# Side-chain replacements in a minibinder against a carboxymuconolactone decarboxylase-like protein

The target is a protein from the Terrabacteria group that contains a carboxymuconolactone decarboxylase-like domain. The site considered here spans several helices, their adjoining loops and the C-terminal tail of the chain shown.

Target sequence: MEYIDQEIRDELGFGLVPNVFAYAQSAELKTALWKAFRHVVLRGVLPRTIKEMMGVIISRARGSSYAAEVHLHALMVQGTETAVLEALRRGEVPAGLPGKVQALLTFAHKAATAPDPGLLADLRRAGLSETEVQEAVAVVGLFALINHWTDLLEIPLDSL

Starting sequence of the 90-residue helical minibinder: MQERIDAVKKLLDEKVAEMRKIEDLEEYMKKFDEVYAIIQAKDREFRKIANPEEYAEAYAILVDALLQMEKIIYPMADPEQVKQSKEYMR

Here is the predicted structure of the unmutated complex.
């Protein structure tokens, strides 16, 4: 097993190396993709679960299947409520979430296809710090990168 | 065929029950790899099932076992992330 593969398995917490990383033809590409995901989604001031919800919404808004399905699975593993999962599956912002979460998911939905600096005001009004705002922007950019990567390379959904 | 599908479900239920008792992450990951290999072997066998409804049932048993195995490892791997997410969702 590659050294980087063991790090991916350990830190994702699912025991598997997703195809988004496994299909990289070079160690440098795999490392770059993994480190970006690790630091933007798994680490930071915003919770991983919320950023994965953002990822589903971004991917659905962009018409990209791989990341949407992978992160819906991850959210189910993390114990996400069924009603929330079903709304996310439809590409919708779930109802009844806390104000900051609602704002982040709404931002992800709007910014996924039309990145407009004006959208950041909505996050600030919801009480997010500037660090949280920058991280939310990074999440949108990262999932756009992932969407292009998996769509152009036709990376298959993970299977047994 | 139903007897074989039922036997695989029983086997995997027993394996998952054993895995729930493992507290050490490194030990758990070794067992995870072992059981995952069993799941993959059973998937190769089940792909030979001609009846689509029987195959769907058999496949769902394998997917459910894997899902349970993943649910066990998630809080072991990063308990602080679990806590952070719950607090933010309040």
């Amino acid at each position: 097993m590659e050294y980087i593969d063991q790090e991916i398995r350990d830190e994702l917490g699912f025991g598997l190396v997703p195809n988004v990383f496994a299909y990289a033809q070079s160690a440098e590409l795999k490392t770059a993709l993994w480190k970006a995901f690790r630091h933007v989604v798994l680490r930071g001031v915003l919770p991983r679960t919320i950023k994965e919800m953002m990822g589903v919404i971004i991917s659905r808004a962009r018409g990209s299947s791989y990341a949407a399905e992978v992160h819906l699975h991850a959210l189910m593993v993390q114990g996400t409520e069924t009603a929330v999962l079903e709304a996310l599956r439809r590409g919708e912002v779930p109802a009844g979430l806390p104000g900051k979460v609602q704002a982040l998911l709404t931002f992800a939905h709007k910014a996924a296809t039309a990145p407009d600096p004006g959208l950041l005001a909505d996050l600030r009004r919801a009480g997010l710090s500037e660090t949280e705002v920058q991280e939310a922007v990074a999440v949108v950019g990262l999932f756009a990168l992932i969407n292009h990567w998996t769509d152009l390379l036709e990376i298959p959904l993970d299977s047994l | 065929m139903q007897e074989r599908i039922d036997a695989v479900k029983k086997l995997l239920d027993e394996k998952v029950a054993e895995m729930r008792k493992i507290e050490d992450l490194e030990e758990y990951m070794k067992k995870f790899d072992e059981v995952y290999a069993i799941i993959q072997a059973k998937d190769r066998e089940f792909r030979k099932i001609a009846n689509p409804e029987e195959y769907a049932e058999a496949y769902a048993i394998l997917v459910d076992a894997l899902l349970q195995m993943e649910k066990i490892i998630y809080p072991m791997a990063d308990p602080e992330q679990v806590k952070q997410s719950k607090e933010y969702m309040r």

All structures and outcomes are computed, with changes in binding judged from predicted interfaces rather than by experiment. Each step modifies the reference, meaning the best design so far, and is ranked against it.

## Lys71→Gln/Tyr88→Trp

Binder Lys71, on helix 3, rests against target Val77. Binder Tyr88, on helix 4, lies among target Leu46, Pro47, Lys100, Val101 and Leu104 and hydrogen-bonds to Glu132. The variant ranks higher and becomes the reference.

Gln71 keeps the Val77 contact and adds a hydrogen bond to the backbone of target Met76. Trp88 gives up the bond to Glu132 but reaches target Ile50 and Leu128. The larger ring may fill this mostly nonpolar pocket better, although either replacement could account for the gain.

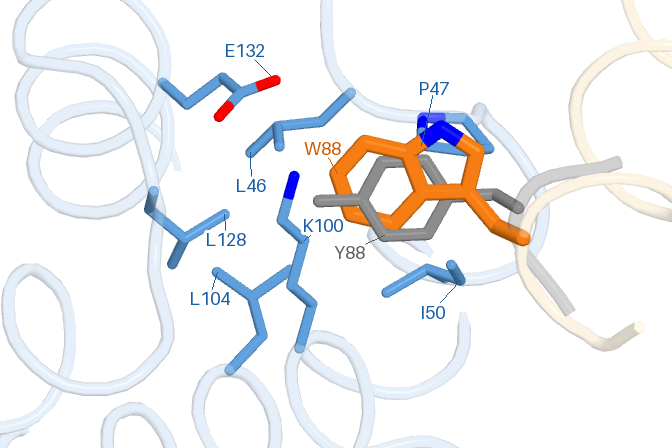
Tyr88→Trp, with the old side chain in gray, the new one in orange and target residues, including Leu46, Ile50 and Glu132, in blue. Only one of the repeated predictions is pictured each time, with dashes for its possible hydrogen bonds; the text counts only contacts that most of the models share.

## Gln40→Arg

On binder helix 2, Gln40 only grazes target Leu160. With arginine the ranking is essentially unchanged, and the reference stays. Arg40 finds no lasting partner, which suggests a peripheral position.

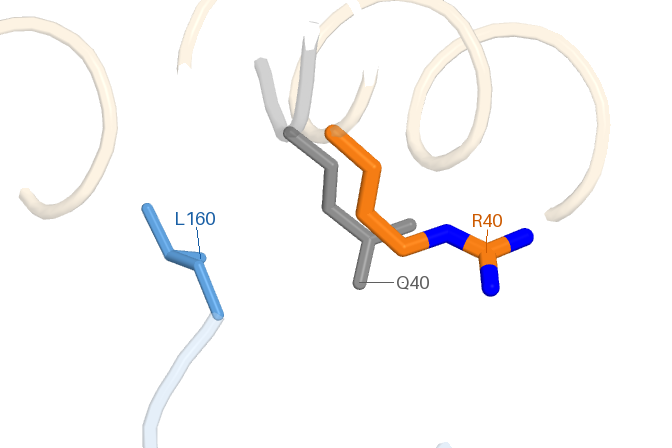
Gln40→Arg beside target Leu160.

## Leu67→Arg/Arg90→Met

Leu67 of binder helix 3 lies against target Met76 and Val77, while the binder's terminal Arg90 brushes target Pro98. This pair ranks lower and is set aside.

Arg67 retains only Met76, and binder Gln71 loses its backbone hydrogen bond. Since Met90 is as marginal as the arginine it replaces, the likelier cause is the charge introduced at position 67, against a hydrophobic patch.

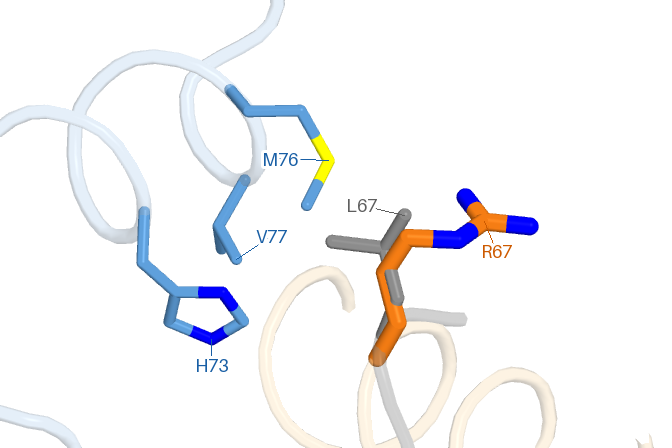
Leu67→Arg with target His73, Met76 and Val77.

## Phe32→Ser/Gln84→Tyr

Binder Phe32, on helix 2, covers target Gly15. Binder Gln84, on helix 4, touches target Pro47 and hydrogen-bonds to the Val45 backbone. The result ranks level with the reference and is not kept.

Ser32 has no stable contact, whereas Tyr84 preserves both of the glutamine's interactions and also leans on Val45. A loss and a gain may cancel, or both may be small.

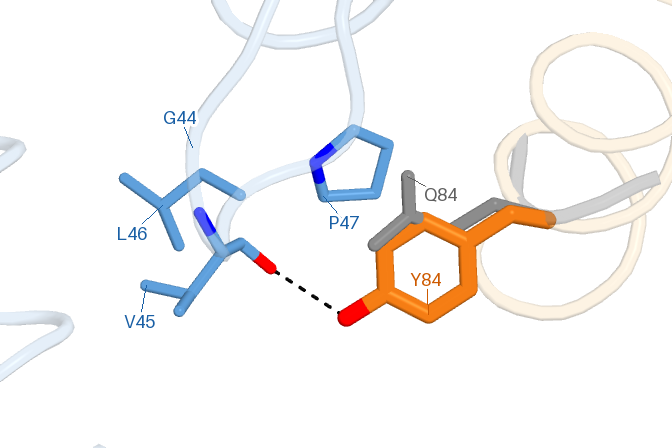
Gln84→Tyr along the target loop from Gly44 to Pro47.

## Ile73→Leu/Asp78→Phe

Ile73 of binder helix 3 meets target Gly13, and Asp78, in the following binder loop, scarcely reaches target Arg48. The variant ranks far higher, and both replacements are carried forward.

Leu73 still meets Gly13, but Phe78 now spreads across target Glu11, Leu12 and Gly13, and binder Gln81 gains a hydrogen bond to Arg48. An aromatic ring plausibly suits this surface better than a carboxylate, since it can bury Leu12 without repelling Glu11. The contacts point toward position 78, though neither replacement is tested alone.

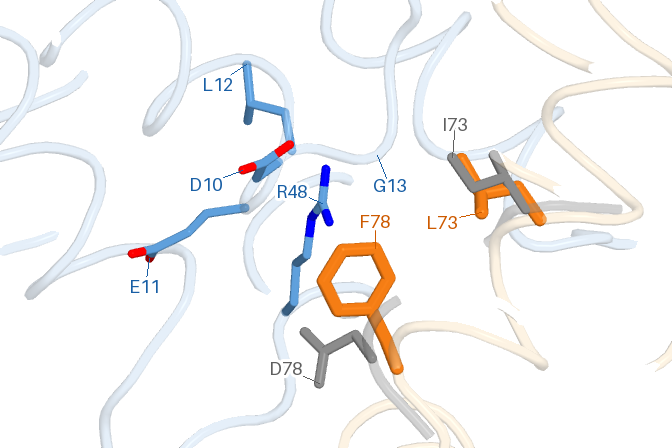
Ile73→Leu/Asp78→Phe with target Glu11, Leu12, Gly13 and Arg48.

## Arg47→His

Binder Arg47, on helix 2, makes glancing contact with target Ser159. Histidine leaves the rank about where it was and is not adopted. It holds no steady contact, so apparently little is at stake here in this reference.

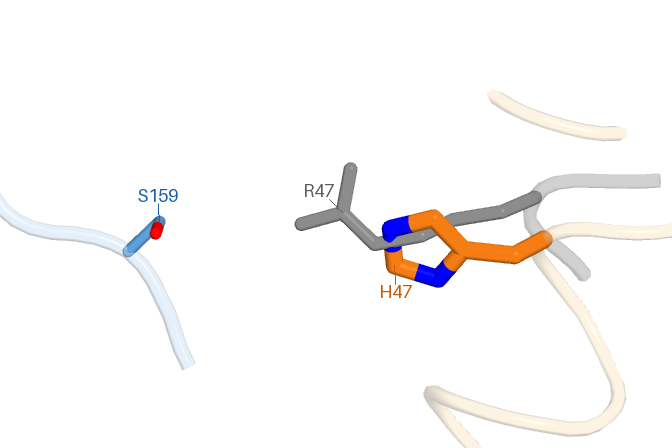
Arg47→His near target Ser159.

## Trp88→Phe

Binder Trp88 occupies the pocket of target Leu46, Pro47, Ile50, Lys100, Val101, Leu104 and Glu132. Phenylalanine ranks about equally, and tryptophan is retained. Phe88 keeps all these neighbors except Glu132, suggesting that a smaller aromatic ring suffices for the pocket's nonpolar core.

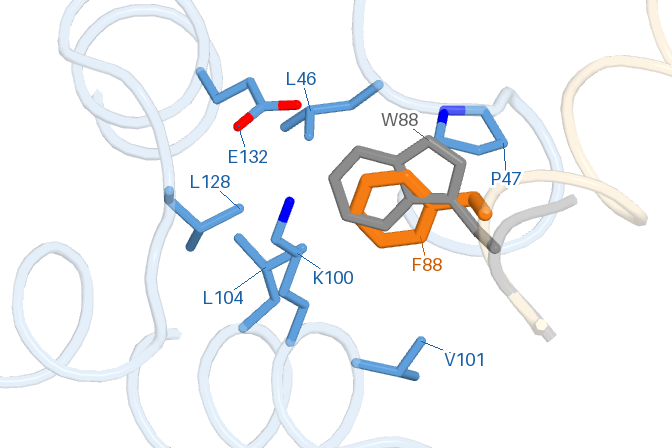
Trp88→Phe among target Leu46, Pro47, Val101, Leu104 and Glu132.

## Trp88→Met/Met89→Tyr

This step changes the same tryptophan together with binder Met89, which touches target Val101. The design ranks far lower and is discarded.

Of the pocket residues, Met88 contacts only Ile50, and Tyr89 merely skims target Met53 and Pro98. Tyrosine, tryptophan and phenylalanine all pack broadly at position 88, so losing the ring is a reasonable explanation, although Tyr89 may contribute.

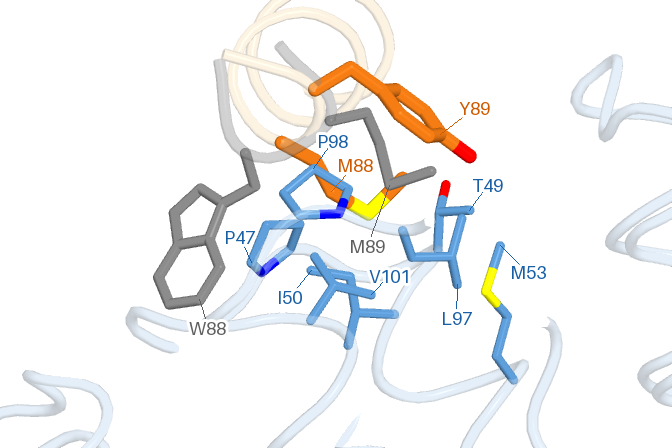
Trp88→Met/Met89→Tyr with target Ile50, Met53, Pro98 and Val101.

## Tyr74→Gln

Tyr74 of binder helix 3 lies across target Val77 and Gln78. Glutamine ranks lower, so the tyrosine stays.

Gln74 reaches only Val77, and binder Gln81 loses its hydrogen bond to target Arg48. The ring probably supplies coverage that gains elsewhere, including a salt bridge from binder Asp33 to target Arg9, do not make up for.

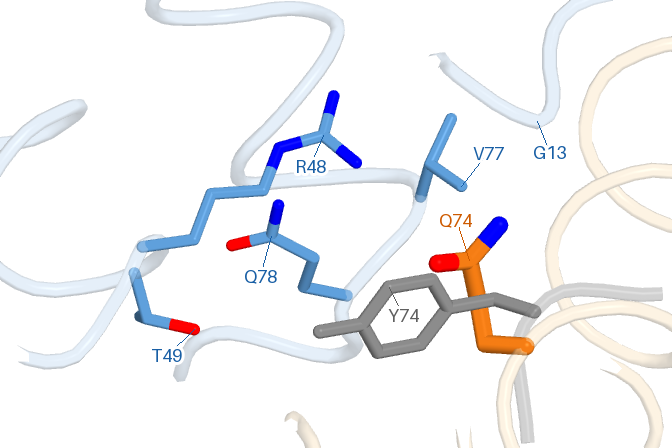
Tyr74→Gln with target Arg48, Val77 and Gln78.

## Gln71→Ile/Gln84→Ile

These binder glutamines hydrogen-bond to the target backbone at Met76 and Val45, respectively. Replacing both makes no clear difference to the rank, and the reference stands.

Both bonds disappear, but Ile71 still packs against target Val77 and Ile84 against target Pro47. Binder Gln81 shifts its hydrogen bond to the backbone of target Arg48, a residue that binder Phe78 now also touches. The two lost bonds thus seem dispensable, at least with these adjustments.

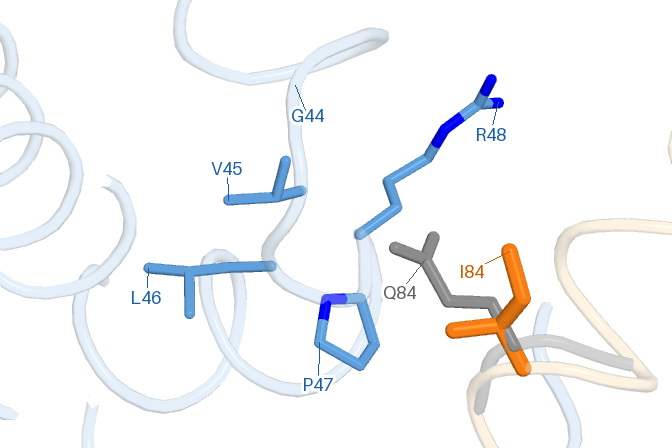
Gln84→Ile beside target Val45, Pro47 and Arg48.

## Tyr59→Asn

Binder Tyr59, on helix 3, rests on the target's terminal Leu160. The asparagine variant ranks on a par with the reference and is not taken further. Asn59 hardly reaches Leu160, and binder Val63 loses contact with it, implying that this packing adds little at this stage.

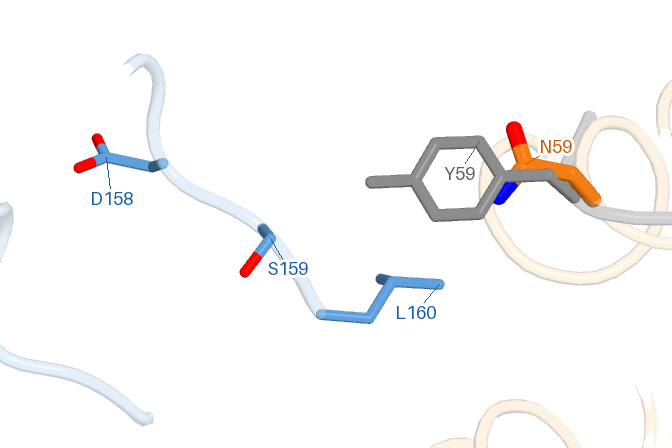
Tyr59→Asn with target Asp158, Ser159 and Leu160.

## Tyr36→Leu

Tyr36 of binder helix 2 sits against target Gly15. Leucine ranks higher and enters the reference.

Leu36 touches the same glycine, and the new contacts arise elsewhere. Binder Asp33 forms a salt bridge with target Arg9, binder Arg47 hydrogen-bonds to the backbone of target Leu160, and binder Leu66 meets target Leu16. The smaller side chain may let helices 2 and 3 settle more closely onto the target.

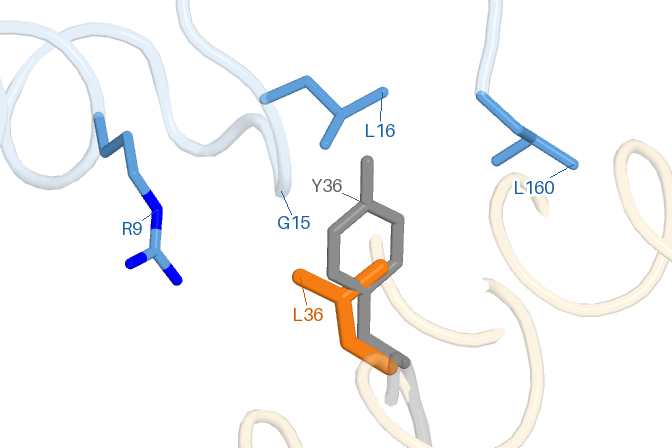
Tyr36→Leu with target Arg9, Gly15, Leu16 and Leu160.

## Arg47→Lys/Arg90→Asn

Binder Arg47 now bonds to the backbone of target Leu160, while binder Arg90 remains at the fringe of target Pro98. The rank holds steady, and neither replacement is kept. Lys47 loses the hydrogen bond and Asn90 stays peripheral, so that bond alone is unlikely to explain the preceding gain.

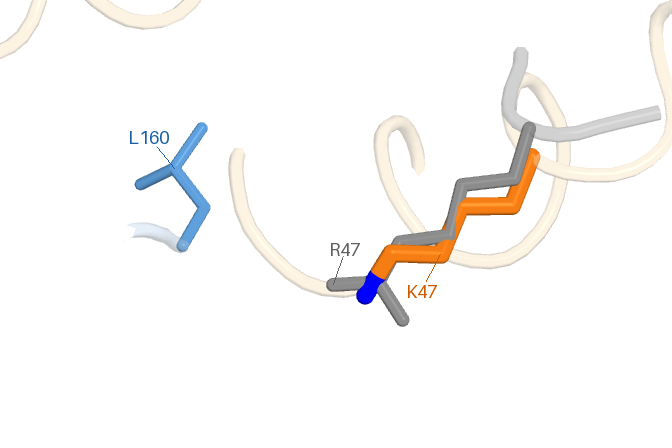
Arg47→Lys next to target Leu160.

## Met89→Phe

Binder Met89 contacts target Ile50 and Val101. Phenylalanine ranks much the same, leaving the reference in place. Phe89 adds target Thr49 and Met53 to those neighbors, and the contacts do not explain why the wider footprint brings no advantage.

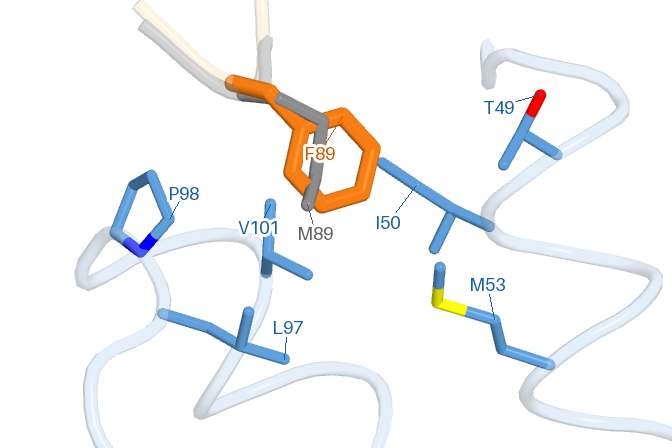
Met89→Phe among target Thr49, Ile50, Met53 and Val101.

## Gln81→Leu/Gln84→Val

On binder helix 4, Gln81 both packs against and hydrogen-bonds to target Arg48, and Gln84 engages target Val45 and Pro47. Together the replacements rank lower and are dropped.

Leu81 nearly loses Arg48, and Val84 keeps only Pro47. Binder helix 2 also loses contacts with target Gly15 and Arg9. Because the similar isoleucine is tolerated at position 84 in an earlier pair, suspicion falls on removing the polar partner of Arg48.

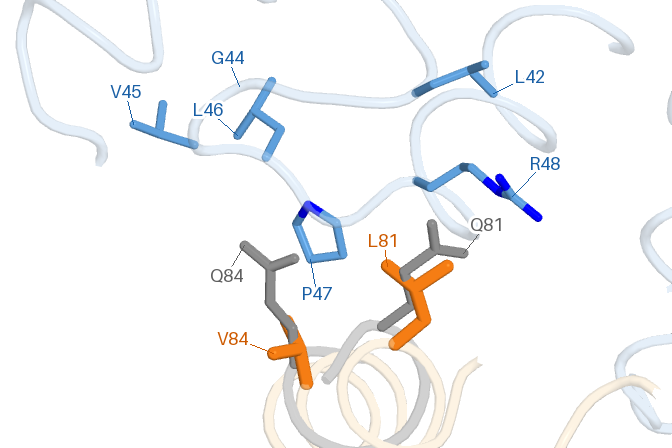
Gln81→Leu/Gln84→Val with target Val45, Pro47 and Arg48.

## Tyr59→Val/Gln71→Leu

In this reference, binder Tyr59 lies against target Ser159 and Leu160 and hydrogen-bonds to the latter's backbone. Binder Gln71 engages target Met76 and Val77. The combination ranks far lower and is not retained.

Val59 disengages from the target, Leu71 keeps Val77 without the Met76 bond, and binder Leu67 slips off Val77. Earlier variants tolerate Asn59 and Ile71, so neither original side chain is always required. Tyr59 may matter more once Leu36 is present, or weakening helix 3 at two points may cost more than weakening it at one.

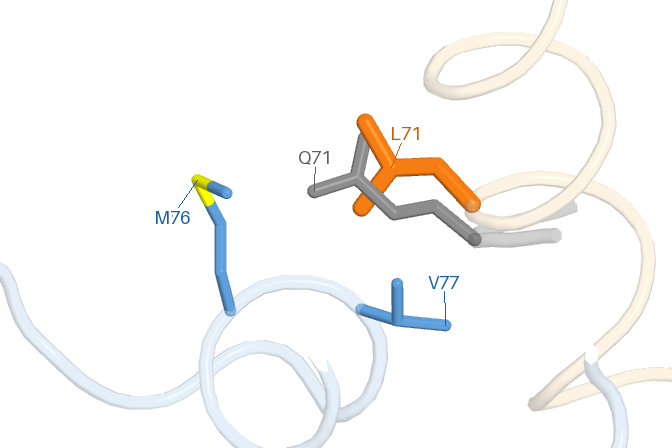
Gln71→Leu against target Met76 and Val77.

## The resulting design

The best design overall carries Tyr36→Leu/Lys71→Gln/Ile73→Leu/Asp78→Phe/Tyr88→Trp. It ranks far higher than the start, and its interface is predicted with confidence.

Final sequence: MQERIDAVKKLLDEKVAEMRKIEDLEEYMKKFDEVLAIIQAKDREFRKIANPEEYAEAYAILVDALLQMEQILYPMAFPEQVKQSKEWMR

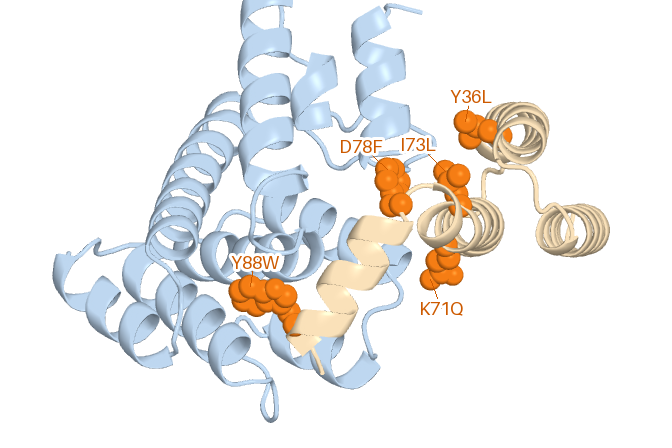
The final complex, with the target in pale blue, the binder in pale orange and side chains that differ from the start as orange spheres.

## What the target asks of a binder

The predictions favor an aromatic ring at binder position 88, with tryptophan and phenylalanine serving about equally in the pocket around target Leu46, Pro47 and Val101. They also favor binder Phe78 with Leu73 over the target stretch from Glu11 to Gly13, and leucine rather than tyrosine at position 36, opposite target Gly15. The patch from target Met76 to Gln78 appears to suit the binder's nonpolar Leu67 and aromatic Tyr74, whereas target Arg48 seems to prefer a hydrogen-bonding partner such as binder Gln81.

Binder positions 40 and 47 tolerate the replacements tried, and position 84 accepts tyrosine or isoleucine in the pairs examined. Binding is predicted to suffer when the ring at 74 gives way to glutamine. Paired replacements further argue, with less certainty about each position, against a charge at 67, a nonpolar residue at 81, methionine at 88 beside tyrosine at 89, and the joint loss of backbone hydrogen bonds from 59 and 71.